Client: The target is a bacterial transcriptional accessory protein: MAFPLDPRDKIETFEFDPRVKTPEDLVTGMELPGIVTNITNFGAFVDIGVHQDGLVHISQLAYRFVKDPNEVVKLHQHVRVKVLEVDRRRHRISLTMKF

The starting binder is: MMLMKFKYKGKSYTAKASERKAKRALRVAKSLKENGKLPDDDGTWQGLGALSNILAQKIGKEKAVKLMDRLMNDDPSVKKEIEFDDEVVEEENQ

This is the structural model for those sequences.
């Protein structure tokens, strides 16, 4: 029995918000769809479609103490994030999942 | 596998890392040593992630995360607590 959902199990079936294409399009407070691209001890990196990953710091992953970011997110997971801060000079985008 | 050496609060440690992870972590370490600050590019996030994982092997996740937070806030005192060798060595056990 084939999986009729197989085409939807493709990596990268996620769609970014068309309002943003570069970090210059970002505004603090924007809620955007994203995809988790990397998980580290201090947080998760999320692609939001602006050619630069943002960071969801471990303190921003959930409203509870998170010992390991893998408890909340997984690689390639589709998430919604809110923009906290954009530091264009240092190429840093800070994101949160607490909203 | 590569061996990355560092000192934390005066004590020396050697941790294992893949070549890619060691390279990413070293980039951040060299910038801190040479320029006194993190690199000004998006590769810094990945380098900090690699560095945090390497440190956590020996000093624990909580301490590694706190050091990363201090580095992201440009805390100059972190350099007094942690020092990296400028070079990694290939592990000879394989």
């Amino acid at each position: 029995m084939a999986f009729p959902l197989d085409p939807r199990d493709k990596i990268e079936t996620f769609e970014f918000d068309p309002r943003v294409k570069t970090p210059e399009d970002l505004v603090t407070g924007m809620e955007l769809p994203g995809i988790v691209t990397n998980i580290t001890n201090f947080g998760a990196f999320v692609d939001i479609g602006v050619h630069q990953d943002g960071l969801v710091h471990i303190s921003q992953l959930a409203y509870r103490f998170v010992k390991d970011p893998n408890e909340v997110v997984k690689l390639h997971q589709h998430v919604r994030v809110k923009v906290l801060e954009v530091d264009r000079r240092r190429h840093r985008i800070s994101l949160t999942m607490k909203f | 596998m590569m061996l990355m050496k560092f000192k934390y609060k005066g004590k020396s440690y050697t941790a294992k890392a893949s070549e890619r992870k060691a390279k990413r972590a070293l980039r951040v370490a060299k910038s801190l040593k040479e320029n006194g600050k993190l690199p000004d590019d998006d590769g810094t996030w990945q380098g900090l992630g690699a560095l945090s994982n390497i440190l956590a092997q020996k000093i624990g996740k909580e301490k590694a995360v706190k050091l990363m937070d201090r580095l992201m806030n440009d805390d100059p005192s972190v350099k007094k607590e942690i020092e990296f060798d400028d070079e990694v060595v290939e592990e000879e056990n394989q």

Consultant: All structures and binding outcomes here are computed, and none has been checked by experiment.

Client: For the first trial, tell me what G49Y+D74S does to predicted affinity.

Consultant: Lowers it. The binder gains a bulky ring in its second helix and loses a loop charge. Neither version docks convincingly, so contacts cannot explain the drop. The start remains the running best.

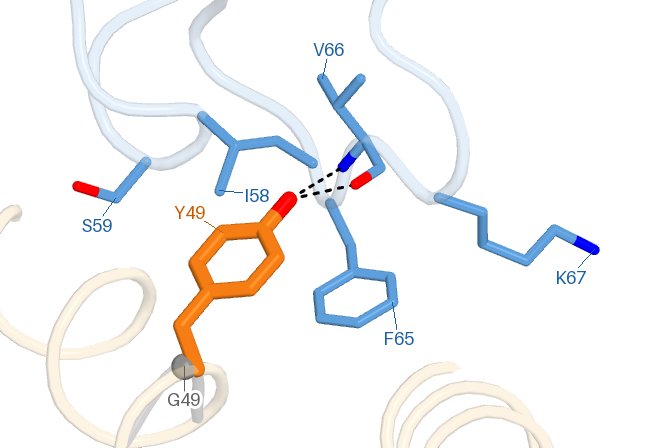
G49Y near target I58, F65 and K67, with the old side chain gray, the new one orange and target residues blue. Only one of the repeated predictions is pictured each time, with dashes for its possible hydrogen bonds; only those that persist from model to model count as bonds in the text.

Client: Weaker or stronger: the binder with Q46I?

Consultant: Neither, as predicted. Replacing this second-helix amide with a hydrophobic branch gives only a grazing contact with target N38, and the swap is dropped.

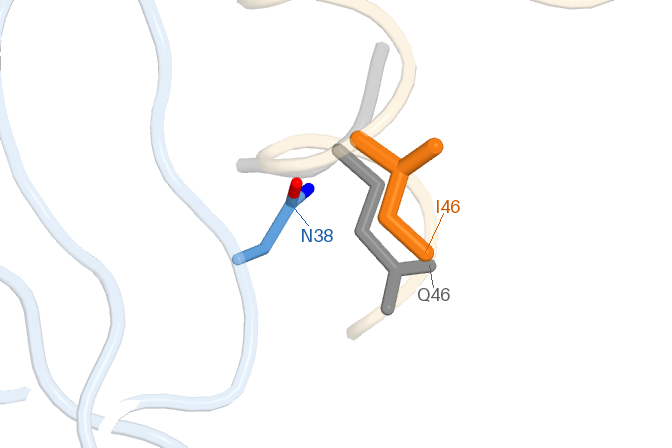
Q46I beside target N38.

Client: How does E83T alter the way the binder recognises the target?

Consultant: Predicted recognition is about the same. The binder's third strand loses a negative charge, and the docking stays uncertain.

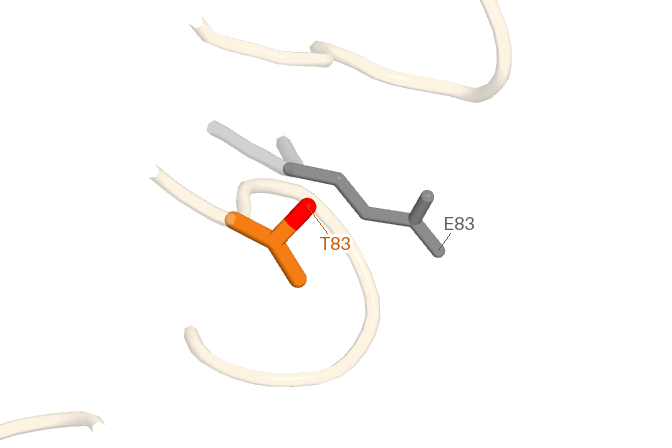
E83T, with no target residue close enough to draw.

Client: Determine whether binding rises after D41G+D42N.

Consultant: No, it stays roughly flat in the prediction. Removing these neighbouring acids from a binder loop still yields no reliable placement, so both stay.

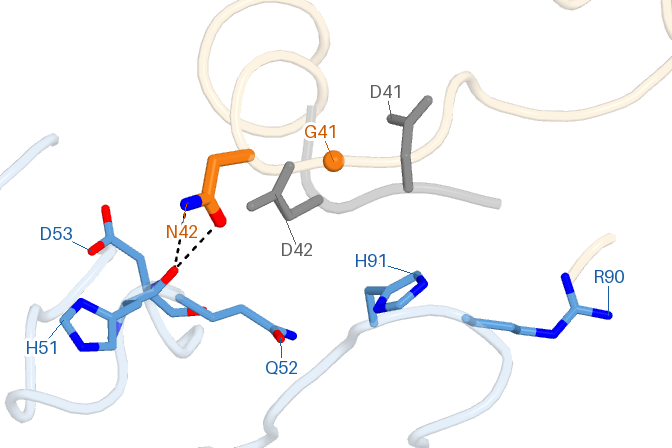
D41G+D42N near target Q52, D53 and H91.

Client: Rate S52V+K61N as positive, negative or null for affinity.

Consultant: Negative, the prediction suggests. The binder's second helix loses a hydroxyl and its third a positive charge. Without a trustworthy complex, neither swap can be singled out.

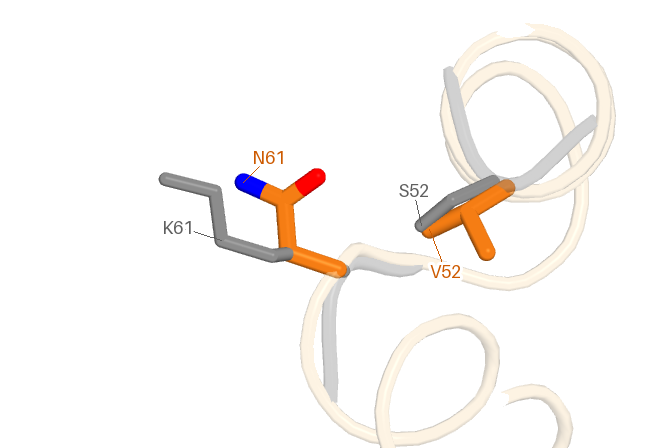
S52V+K61N, with no target residue close enough to draw.

Client: If you tried L32V, what outcome for binding would you anticipate?

Consultant: Essentially no predicted change. A hydrophobic side chain in the binder's first helix shrinks, and the binding mode remains unresolved.

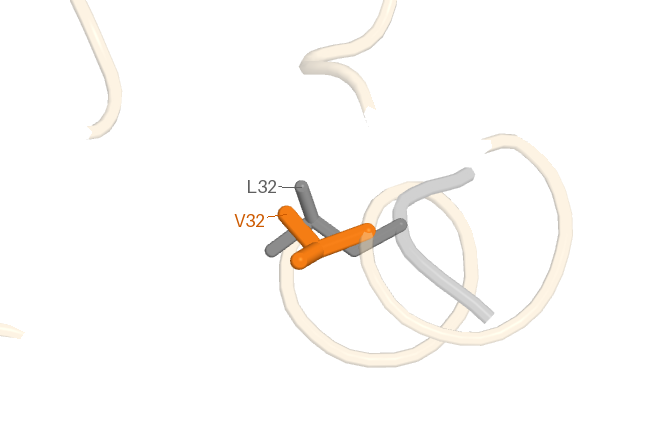
L32V, with no target residue close enough to draw.

Client: Tell me what A56D+D74S does to affinity.

Consultant: Lowers it, in the prediction. The binder gains an acid in its second helix and loses one in a loop, again without docking clearly. Both trials containing D74S fare worse, but neither isolates it.

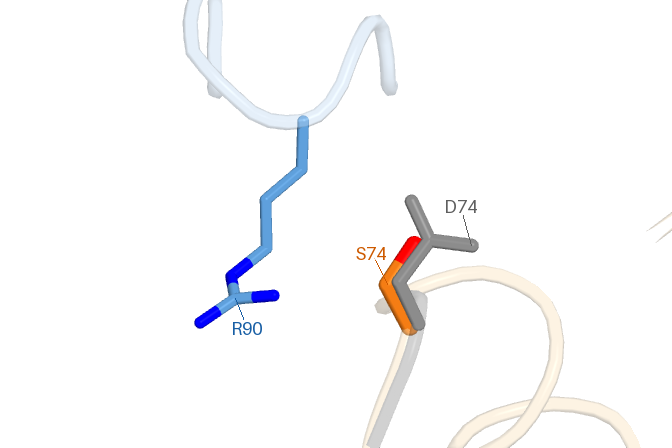
D74S near target R90.

Client: Weaker or stronger with D40Q+L48W+S52N?

Consultant: Predicted weaker. A binder loop loses a charge while the second helix takes on a large ring and an amide. The placement is too uncertain to explain why, and the start is still the running best.

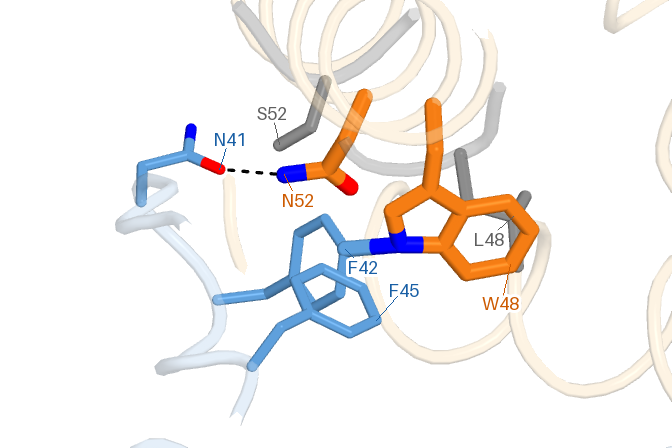
L48W+S52N near target N41, F42 and F45.

Client: How does W45E alter recognition?

Consultant: Predicted recognition improves, and this becomes the running best. The binder now docks credibly, with E45 in its second helix resting against target F45 and D53. Tryptophan may have been too bulky there. Glutamate looks like an imperfect fit, though, since its negative charge sits close to that of target D53.

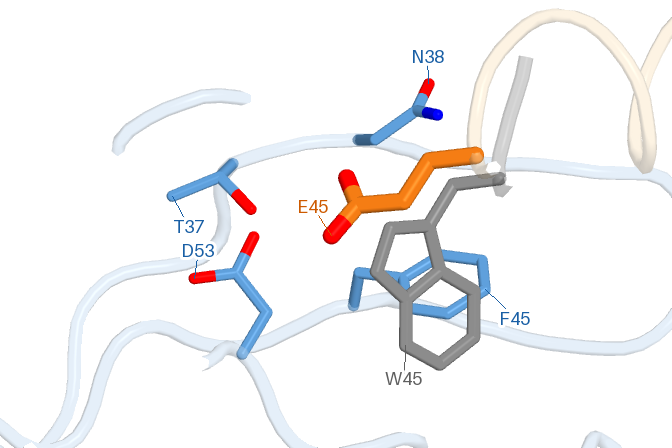
W45E near target N38, F45 and D53.

Client: On that design, does binding rise after S52A?

Consultant: No, predicted binding falls sharply. Binder S52, in the second helix, lies against target F42, and with alanine the docking becomes unreliable. Only a hydroxyl is removed, which suggests that the small polar group helps support this arrangement.

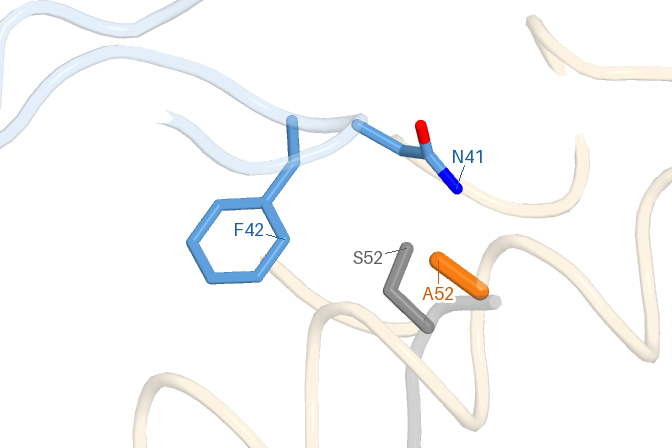
S52A beside target N41 and F42.

Client: Rate E62L for affinity.

Consultant: Null, most likely, going by the prediction. Neither the acid nor the leucine keeps in touch with the target from this spot in the binder's third helix. The running best stands.

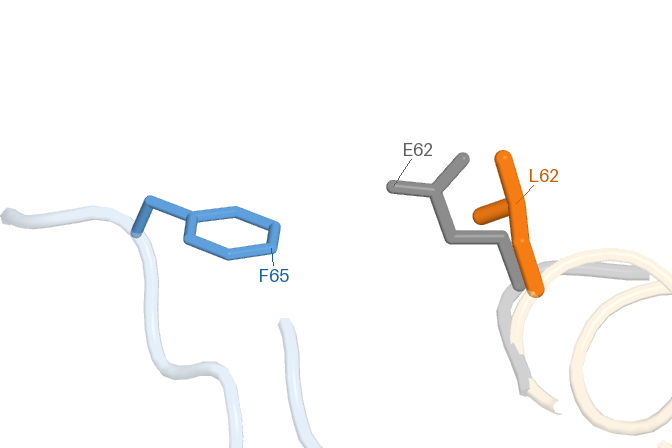
E62L near target F65.

Client: What would you anticipate from Q46T?

Consultant: A decline in predicted binding. Binder Q46 only brushes target N38, yet with threonine the complex loses its definition. Such a light contact hardly explains that, though glutamine's reach may help. Isoleucine made no real difference here, but in a binder that was not yet docking clearly.

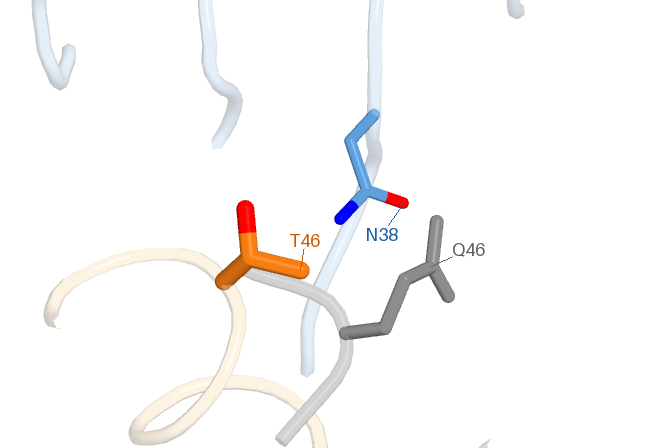
Q46T beside target N38.

Client: Tell me what S52W does to affinity.

Consultant: Lowers it greatly, in the prediction. The binder's serine against target F42 gives way to a large ring, and the docking again becomes doubtful. Since alanine also does badly, crowding cannot be the whole story. This arrangement seems to want both serine's size and its hydroxyl.

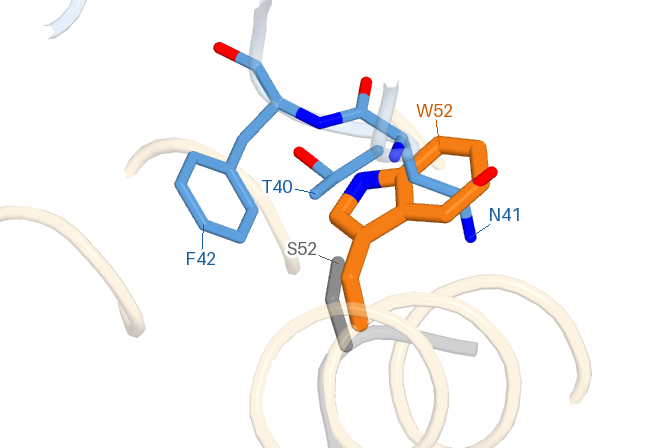
S52W beside target T40, N41 and F42.

Client: Weaker or stronger with N73Y?

Consultant: Neither, as modelled. At this third-helix position, a backbone hydrogen bond to target R90 is traded for a hydrogen bond to target S94. Binder K37 also meets target R90, and binder L48 meets target F45. The extra contacts bring no clear gain, so N73 stays.

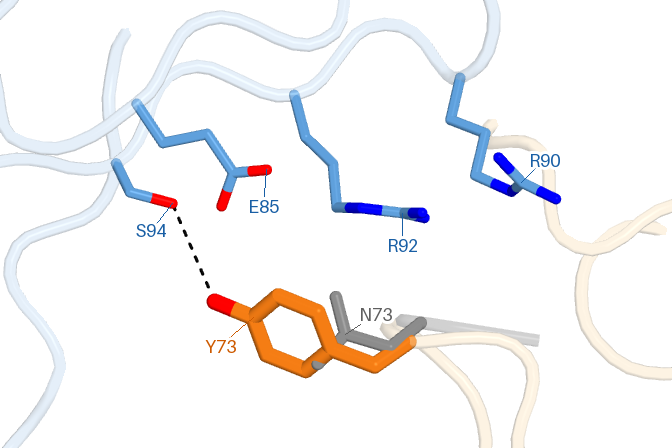
N73Y near target R90, R92 and S94.

Client: How does E45L+R70K alter recognition?

Consultant: Predicted recognition improves greatly, making this the running best. Binder E45 lay against target F45 and D53, whereas L45 nestles against target F45, L55 and R92. Leucine plausibly suits those hydrophobic surfaces, avoiding both the charge repulsion and tryptophan's bulk. Position 70, in the binder's third helix, has no lasting target contact either way, but the trial does not separate the swaps.

The binder also shifts. Its D40 gains a salt bridge to target R89, contact with R90 and a backbone hydrogen bond to H91. Meanwhile binder S52 leaves target F42, binder M72 leaves target L55, and binder K61 loses its hydrogen bond to the backbone of target K67.

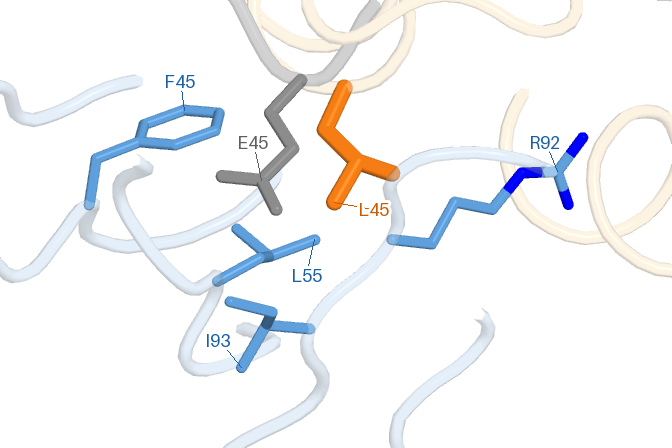
E45L among target F45, L55, R92 and I93.

Client: Does binding rise if E83T is added to this design?

Consultant: No, predicted binding stays about flat, as it did in the starting binder. Neither side chain engages the target from the third strand, so E83 remains.

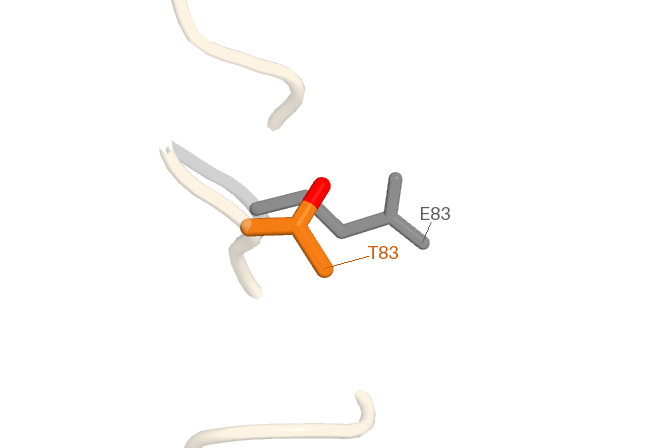
E83T, with no target residue near enough to show.

Client: Rate L38I+D42V+K61L for affinity.

Consultant: Strongly negative, by the prediction. In the binder's loop, position 38 skims target R92 either way, while V42 keeps the contact D42 had with target H91 but loses Q52. In the third helix, L61 still meets target N41 and adds K67.

Elsewhere, binder S52 regains target F42, but binder N53 loses its contact with target T40 and its hydrogen bonds to the side chain and backbone of N41. Losing that polar anchor may be the cost, though no single swap can be blamed. The set is dropped.

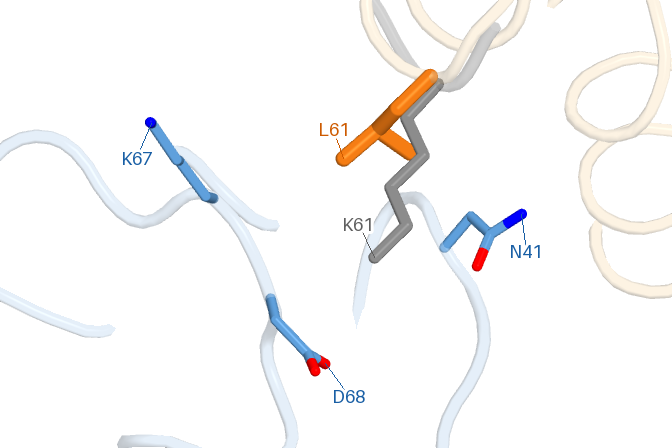
K61L near target N41, K67 and D68.

Client: What would you anticipate from P76V+K79L+F84L?

Consultant: An improvement in predicted binding, so these swaps join the running best. Positions 76 and 79 lie in the binder's fourth helix and 84 in its third strand. None holds a target contact before or after, so contacts do not explain the gain. An effect on the binder's own fold is possible.

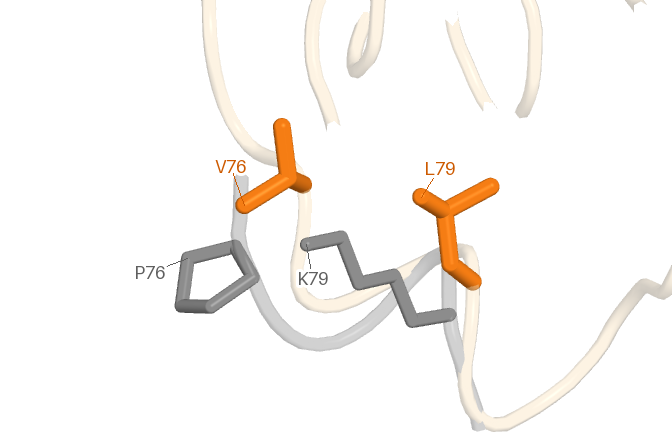
P76V+K79L, with no target residue close enough to draw.

Client: Which design is best overall?

Consultant: That last one, which carries W45L+R70K+P76V+K79L+F84L relative to the start. It is predicted to bind far better, with a confidently placed interface.

Its sequence is: MMLMKFKYKGKSYTAKASERKAKRALRVAKSLKENGKLPDDDGTLQGLGALSNILAQKIGKEKAVKLMDKLMNDDVSVLKEIELDDEVVEEENQ

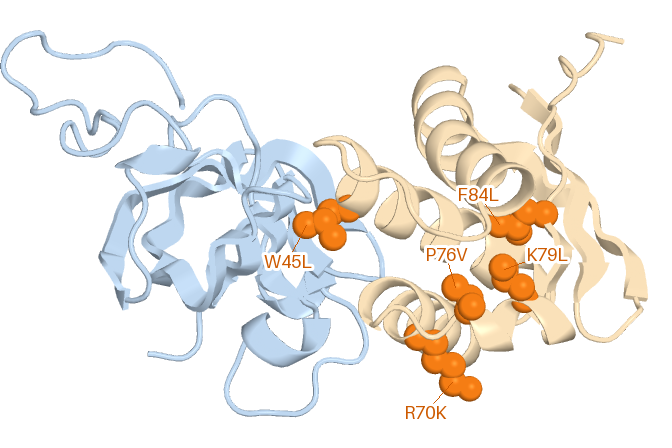
The final complex, with the target pale blue, the binder pale orange and side chains that differ from the start as orange spheres.

Client: What does this target want from a binder?

Consultant: The predictions favor a hydrophobic centre with polar partners around it. At binder position 45 they favor a medium-sized hydrophobic side chain, with leucine meeting target F45, L55 and R92. Binder L48, V65, M68 and M72 supply nonpolar cover for target F42.

Around that, they favor amides at binder Q46, which hydrogen-bonds to target N38 and D53, and at binder N53, which bonds to target N41. Binder K61 again reaches the backbone of target K67, and binder D69 bonds to target H57. Loop acids suit the target's basic patch: binder D40 pairs with R89 and D74 with R90, while D42 rests against target Q52 and H91. Several of these roles come from the final model rather than from isolated swaps.

The predictions argue against tryptophan at binder position 45, probably against an acid there so near target D53, and against threonine at 46 or combinations that dislodge N53. They also favor keeping binder S52, although its contact with target F42 is absent from the final design.